Designing a minibinder for an ArsR family transcriptional regulator

The target is an ArsR family transcriptional regulator: MTDDEDQEVLALLDDEYARRILIAASEEPMSVDRLTERCDASPPTIYRRIERLADQGFLDEYQELDPDGHHYKTYSTRLERVAIEIAEGSMEMDVYRRDEDPADRFTRLFEDL

The starting binder: SRELDRKLRKLHRAGEEARDWFPEESVRTKRLRAAGILPDTPATRELTRMYARNHRDMKVFLRNLRAVIEARRAAQ

All structures and outcomes here are computed rather than measured, with each sequence change judged by how a structure prediction model scores the interface.

1. The starting design is our template, and the first variant is E3R+A52L. E3, in binder helix 1, sits near the like-charged target D3, while A52, in helix 2, has no lasting target contact. Predicted affinity is higher, and this variant becomes the template. R3 only grazes target E5, and L52 stays off the interface. Packing shifts elsewhere: binder L11, M58 and F61 gain contacts, while R28, L65 and I69 lose some. Relief of charge repulsion is a plausible cause, but neither swap is tested alone.

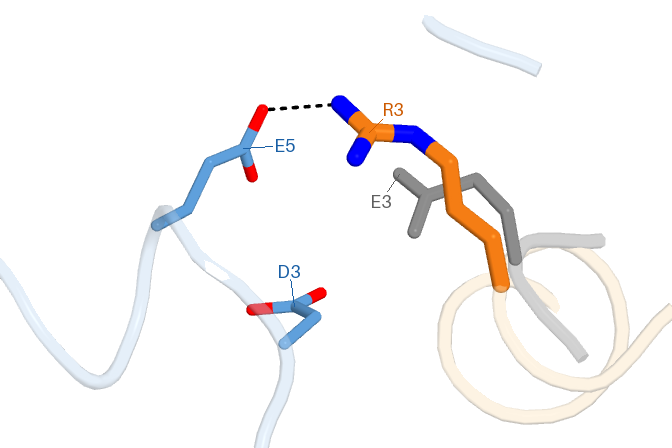
E3R near target D3 and E5, with the old side chain gray, the new one orange and target residues blue. In every panel, a dashed line is a polar contact in that particular model; the text follows the consensus of the predictions, so the two can differ.

2. K10M+L11F changes two neighbors in helix 1. K10 forms a salt bridge with target D6, and L11 nestles among target F106, L109, F110 and L113. The variant is far inferior by the score and is dropped. The model cannot place it reliably, so new contacts are unknown. A lost charge pair, crowding by the aromatic ring, or both could be responsible.

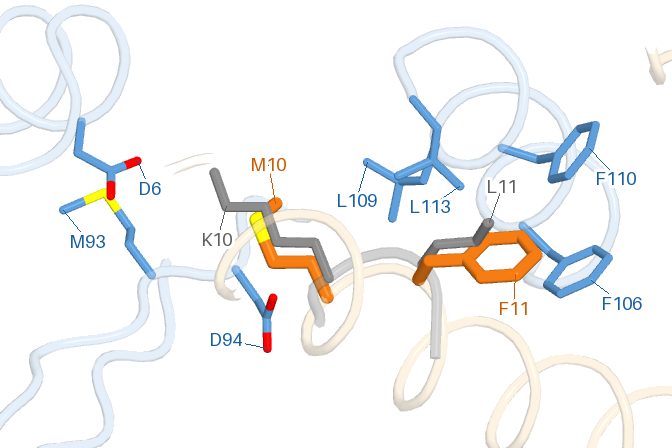
K10M+L11F with target D6, F106, L109, F110 and L113.

3. In L11W+A18I, tryptophan replaces the leucine in that hydrophobic cluster, and isoleucine replaces a helix 1 alanine resting against target P102. The pair is predicted to impair binding severely, so the template stays. No dependable binding geometry emerges. Tryptophan may be too bulky for the leucine's site, although I18 could also contribute.

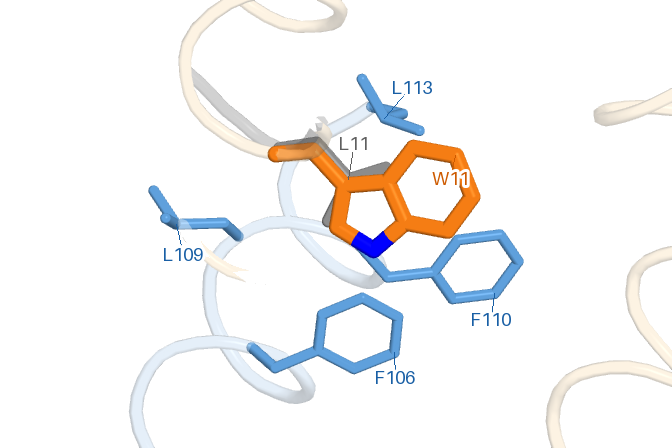
L11W among target F106, L109, F110 and L113.

4. R3E+F22R alters both ends of helix 1, where R3 brushes target E5 and F22 has no consistent partner. Predicted affinity is much lower, and neither swap is kept. The binder's placement becomes uncertain. Glutamate probably restores the repulsion with target D3, but the starting design docked despite that, so losing F22 may matter too.

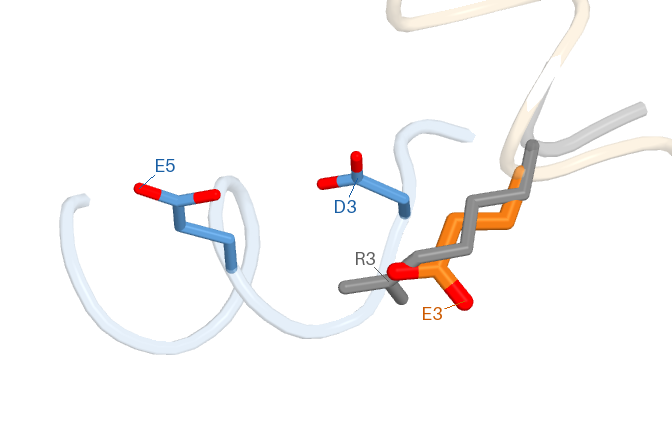
R3E beside target D3 and E5.

5. L8V+L11V shortens two helix 1 leucines. Both touch target L113, and L11 also meets target F106, L109 and F110. By the score the result is far inferior, and it is set aside. There is no trustworthy complex to inspect. Valine has less reach than leucine and favors helices less, so packing and helix stability might both suffer.

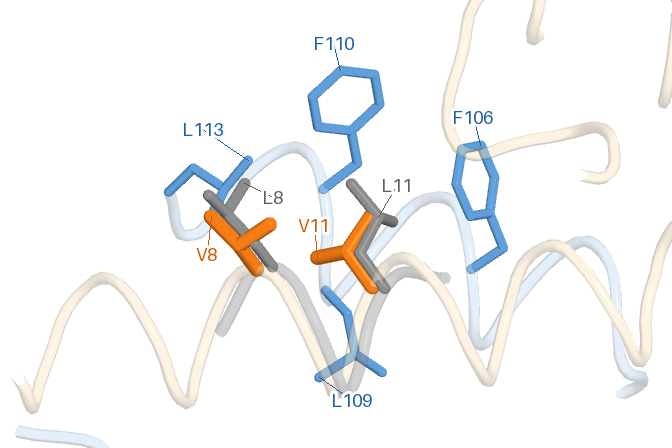
L8V+L11V with target F106, L109, F110 and L113.

6. R13I+M58E involves both helices. R13, in helix 1, forms salt bridges with E92 and D94 on a target strand, and M58, in helix 2, lies against target F106. Binding is predicted to be greatly impaired, leaving the template unchanged. The model settles on no clear arrangement. Either mismatch could explain this: one swap takes a positive charge from an acidic surface, and the other puts a negative charge beside a hydrophobic ring.

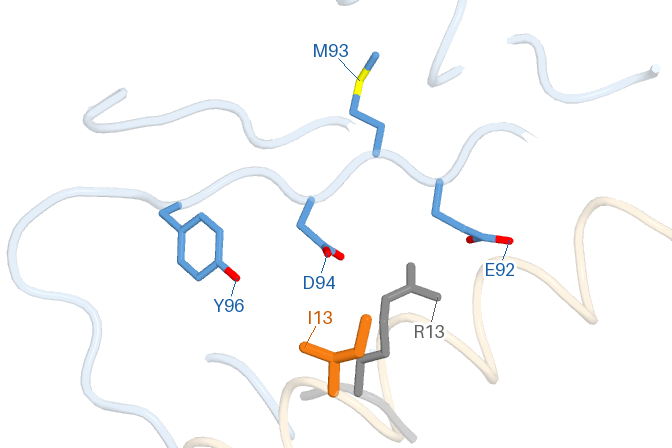
R13I with target E92, M93, D94 and Y96.

7. Next is A18E+F61L. A18 contacts target P102, while F61, in helix 2, leans on target F106 and F110. This variant has far lower predicted affinity and is discarded. Its contacts cannot be read with confidence. Burying a carboxylate against proline is likely to be costly, though this pair cannot separate that effect from the smaller side chain at position 61.

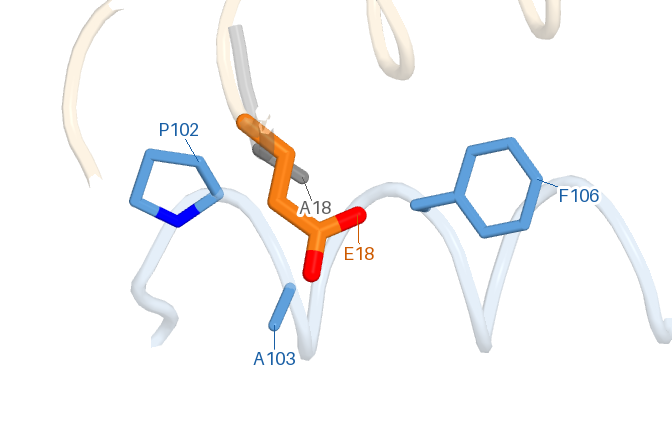
A18E near target P102, A103 and F106.

8. A14D is a single swap in the middle of helix 1, where the alanine methyl group meets target F106. It is far inferior by the score, and alanine stays. No reliable docking is found. Aspartate would probably have to shed water to sit against the ring, and it is also a poor helix former.

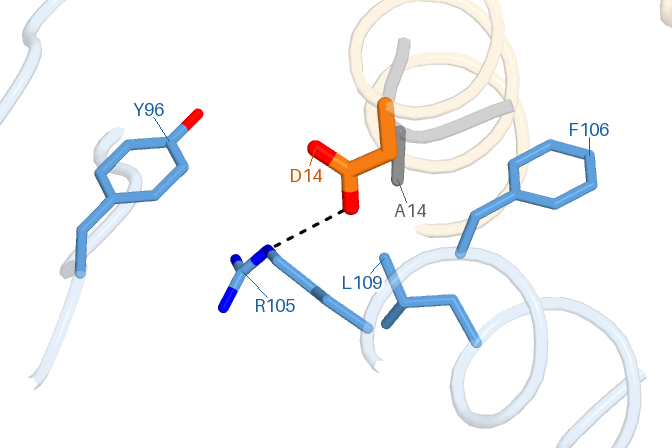
A14D with target Y96, R105, F106 and L109.

9. K10I replaces only the lysine that pairs with target D6. Predicted affinity is much lower, so the template keeps K10. The bound position is again unresolved. Since the variant containing K10M also fared badly, this site seems to need a positive charge that a hydrophobic side chain cannot supply.

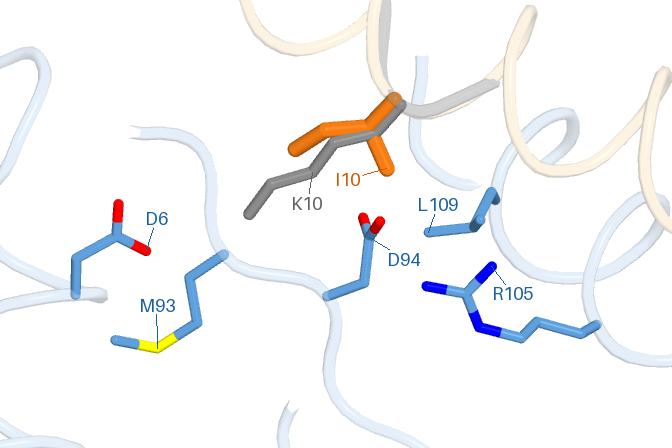
K10I with target D6, M93, D94, R105 and L109.

10. R9Y+M58F introduces aromatic rings in place of helix 1's R9, which forms a salt bridge with target E92, and M58, which touches target F106. The swaps are predicted to impair binding sharply and are not retained. The model offers no credible placement. Tyrosine cannot reproduce the charge pair, and rigid phenylalanine may not fit where flexible methionine does.

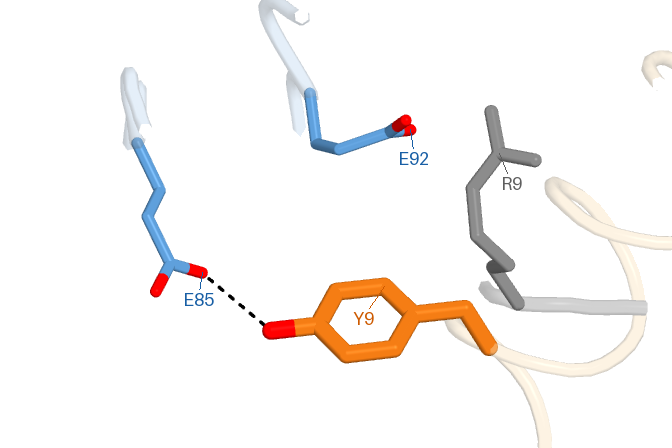
R9Y near target E85 and E92.

11. Consider K7R+F61L. K7, in helix 1, hydrogen bonds to the backbone of target D112 and lies along target L113, while F61 contacts target F106 and F110. Predicted affinity is essentially unchanged, and the template stands. R7 keeps the backbone bond and adds a salt bridge to target E5, while L61 retains only target F106. Both swaps may be mild, or their effects may cancel. This makes A18E the likelier source of the loss in variant 7.

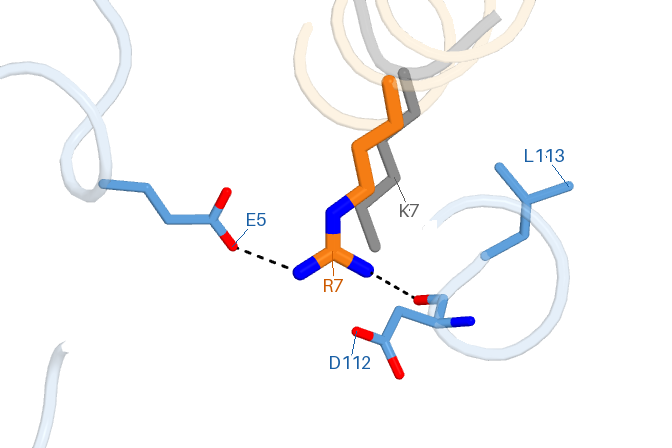
K7R with target E5, D112 and L113.

12. H12Y+R73K changes a residue in helix 1 and another in helix 2, neither in sustained contact with the target. The variant is superior by the score and becomes the template. Y12 and K73 make no steady target contacts either, so the interface does not explain the gain.

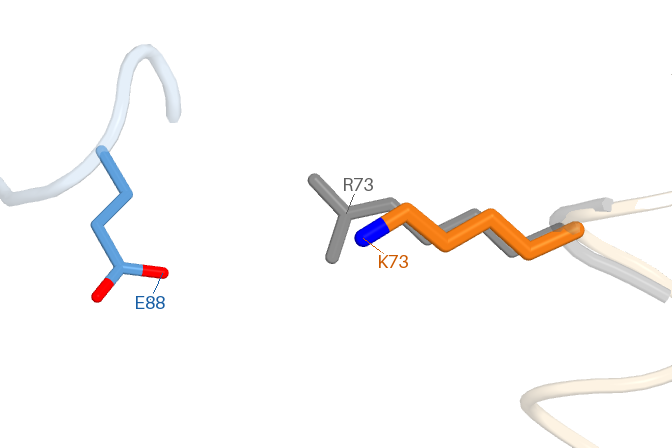
R73K with target E88.

13. K7F puts a ring in place of the lysine that reaches the backbone of target D112 and the side chain of target L113. Far lower predicted affinity rules it out. The complex cannot be modelled with certainty. Unlike lysine and arginine, phenylalanine has no side-chain hydrogen bond donor, which suggests that hydrophobic contact alone is insufficient here.

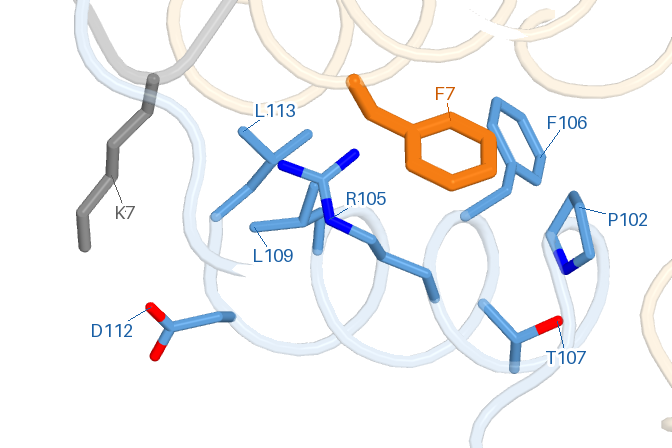
K7F laid onto the earlier design's pose, with target residues including L109, D112 and L113.

14. P23A replaces a helix 1 proline that has no regular target contact. The swap is predicted to improve binding and joins the template. A23 itself stays off the target, but neighboring binder F22 now rests against target A103. Removing proline's backbone constraint may let this end of the helix settle more favorably.

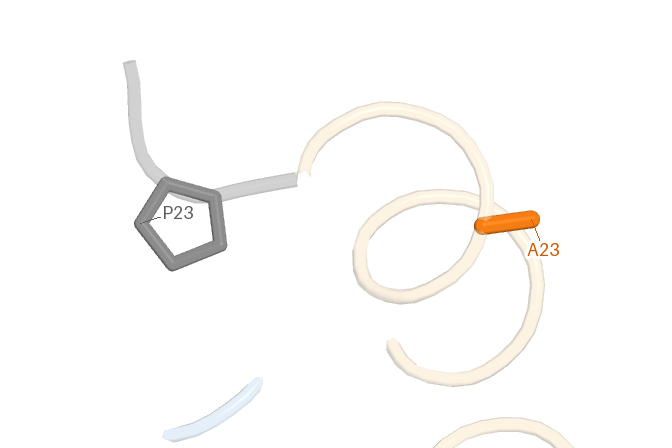
P23A with the old binder laid onto the new pose and no target residue close enough to draw.

15. K7Y+E17V changes two charged helix 1 residues. In the current template, K7 has a salt bridge to target D112 as well as its earlier contacts. E17 lies against target Y96, hydrogen bonds to it and pairs with target R105. The variant proves far inferior by the score and is rejected. Its binding mode is undefined. Tyrosine may share phenylalanine's shortcomings at position 7, and valine can make neither of E17's polar interactions.

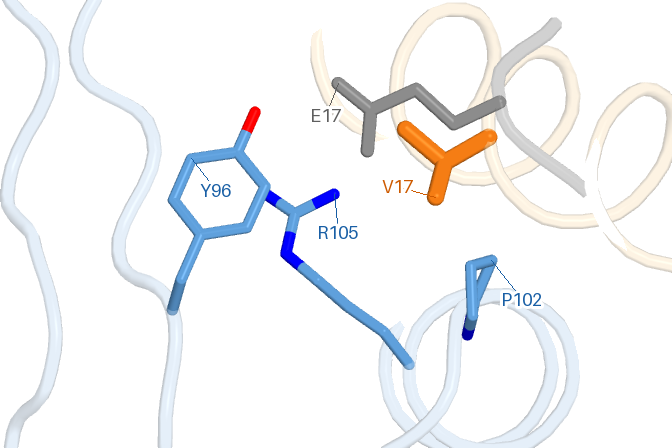
E17V laid onto the earlier design's pose, with target Y96, P102 and R105.

16. L11E places an acid where leucine meets target F106, L109, F110 and L113. Predicted affinity is drastically lower, and leucine remains. No convincing complex forms in the model, probably because burying a charge here is costly. Together with the paired swaps to F, W and V, this suggests that the site selects for both hydrophobicity and leucine's shape.

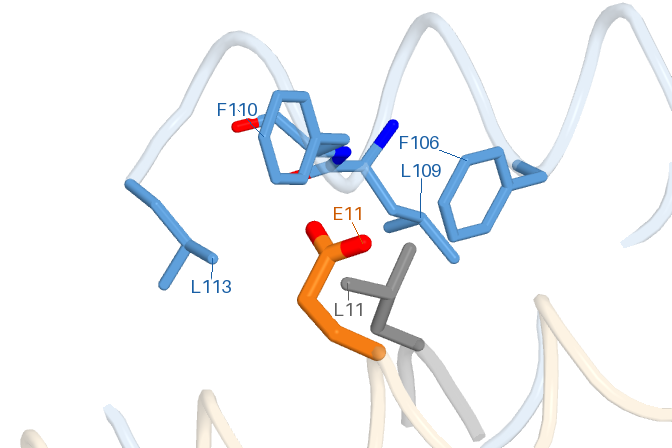
L11E among target F106, L109, F110 and L113.

17. E17F exchanges the glutamate that engages target Y96 and R105 for an aromatic residue. It is predicted to impair binding heavily and is not adopted. F17 does fit against target Y96 and P102, but the hydrogen bond and salt bridge are gone. Binder K7 also loses its salt bridge to target D112, and binder W21 its contact with target A103. The new packing apparently cannot make up for the polar interactions.

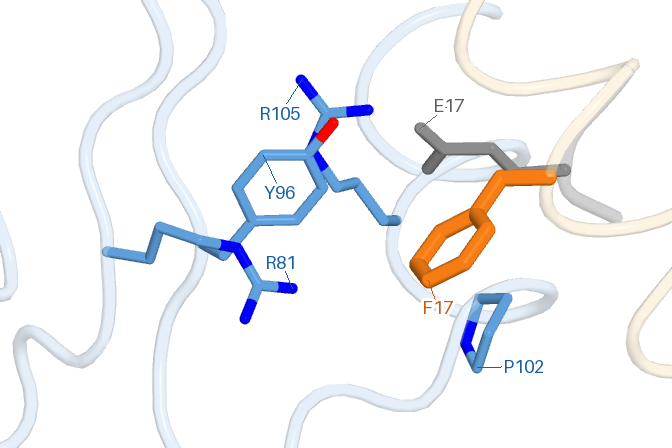
E17F with target R81, Y96, P102 and R105.

18. A18L enlarges the alanine that touches target P102. By the score it is about level with the template, which keeps A18. L18 reaches target P102, A103 and F106, and binder K7 gains packing with target D112. However, binder W21 loses target D101 and A103, and binder R6 loses a salt bridge to target D3. There seems to be room for a larger nonpolar residue, with gains offset by losses.

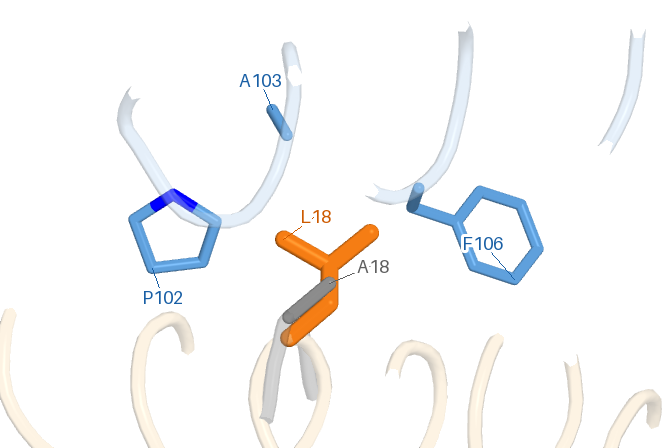
A18L with target P102, A103 and F106.

19. R6N+A14I changes helix 1's R6, which lies against target D3 and pairs with its charge, and A14, which touches target F106. Predicted affinity is far lower, so the template is retained. N6 merely skims target T2, while I14 contacts target R105, F106 and L109. Binder R3 gains a salt bridge to target D4, and binder K10 gains packing with target L109. Yet binder K7 loses both polar links to target D112, and binder L8 leaves target L113. Isoleucine may wedge the helix out of position, though the missing arginine could matter as much.

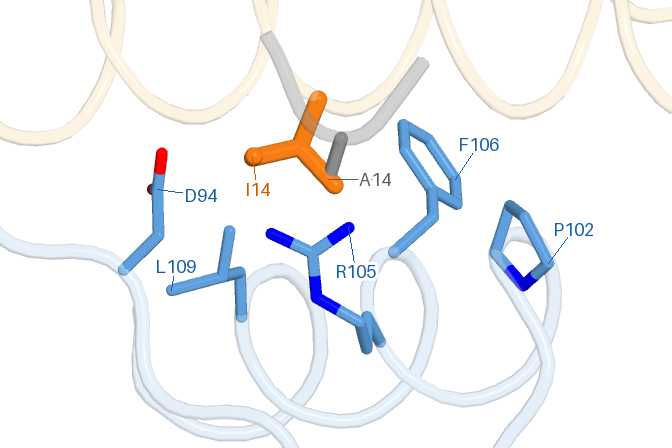
A14I with target D94, P102, R105, F106 and L109.

The best design is variant 14, which carries E3R+H12Y+P23A+A52L+R73K. It is far superior to the start by the score, and its interface is predicted with confidence.

Its sequence: SRRLDRKLRKLYRAGEEARDWFAEESVRTKRLRAAGILPDTPATRELTRMYLRNHRDMKVFLRNLRAVIEARKAAQ

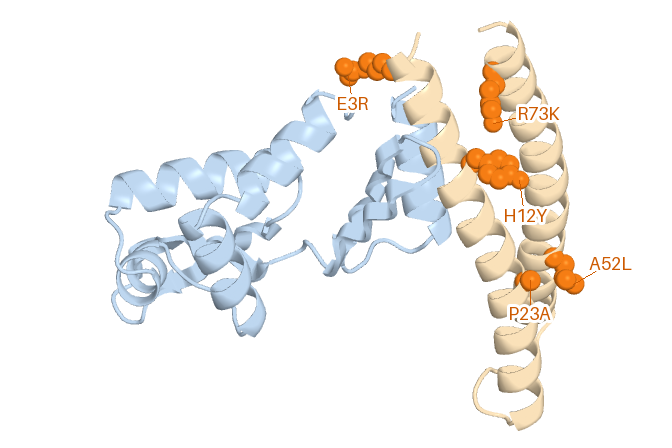
The whole final complex, with the target pale blue, the binder pale orange and side chains that differ from the start as orange spheres.

For this target, the predictions favor a binder helix with a hydrophobic center and charged flanks. Binder L11 fills the site formed by target F106, L109, F110 and L113, supported by binder L8, a small A14, and M58 and F61 from helix 2. Binder A18, W21 and F22 cover target D101 to A103, and position 18 also accepts leucine.

Around that center, the predictions favor positive binder residues facing the target's acids: R6 for D3, K7 for D112, K10 for D6, R9 for E92, and R13 for E92 and D94. Arginine appears tolerable at position 7. Binder position 17 calls for the opposite charge, a glutamate to meet target Y96 and R105. Single swaps support the roles of K7, K10, L11, A14 and E17, while the case for most other binder positions rests on paired swaps or modelled contacts.

The predictions argue against acids in the hydrophobic center, against trading salt bridges for nonpolar bulk and, less certainly, against resizing binder L11, enlarging A14 or leaving an acid at position 3. They favor preserving the central contacts and making changes at the edge of the interface or away from it, where all the retained swaps lie.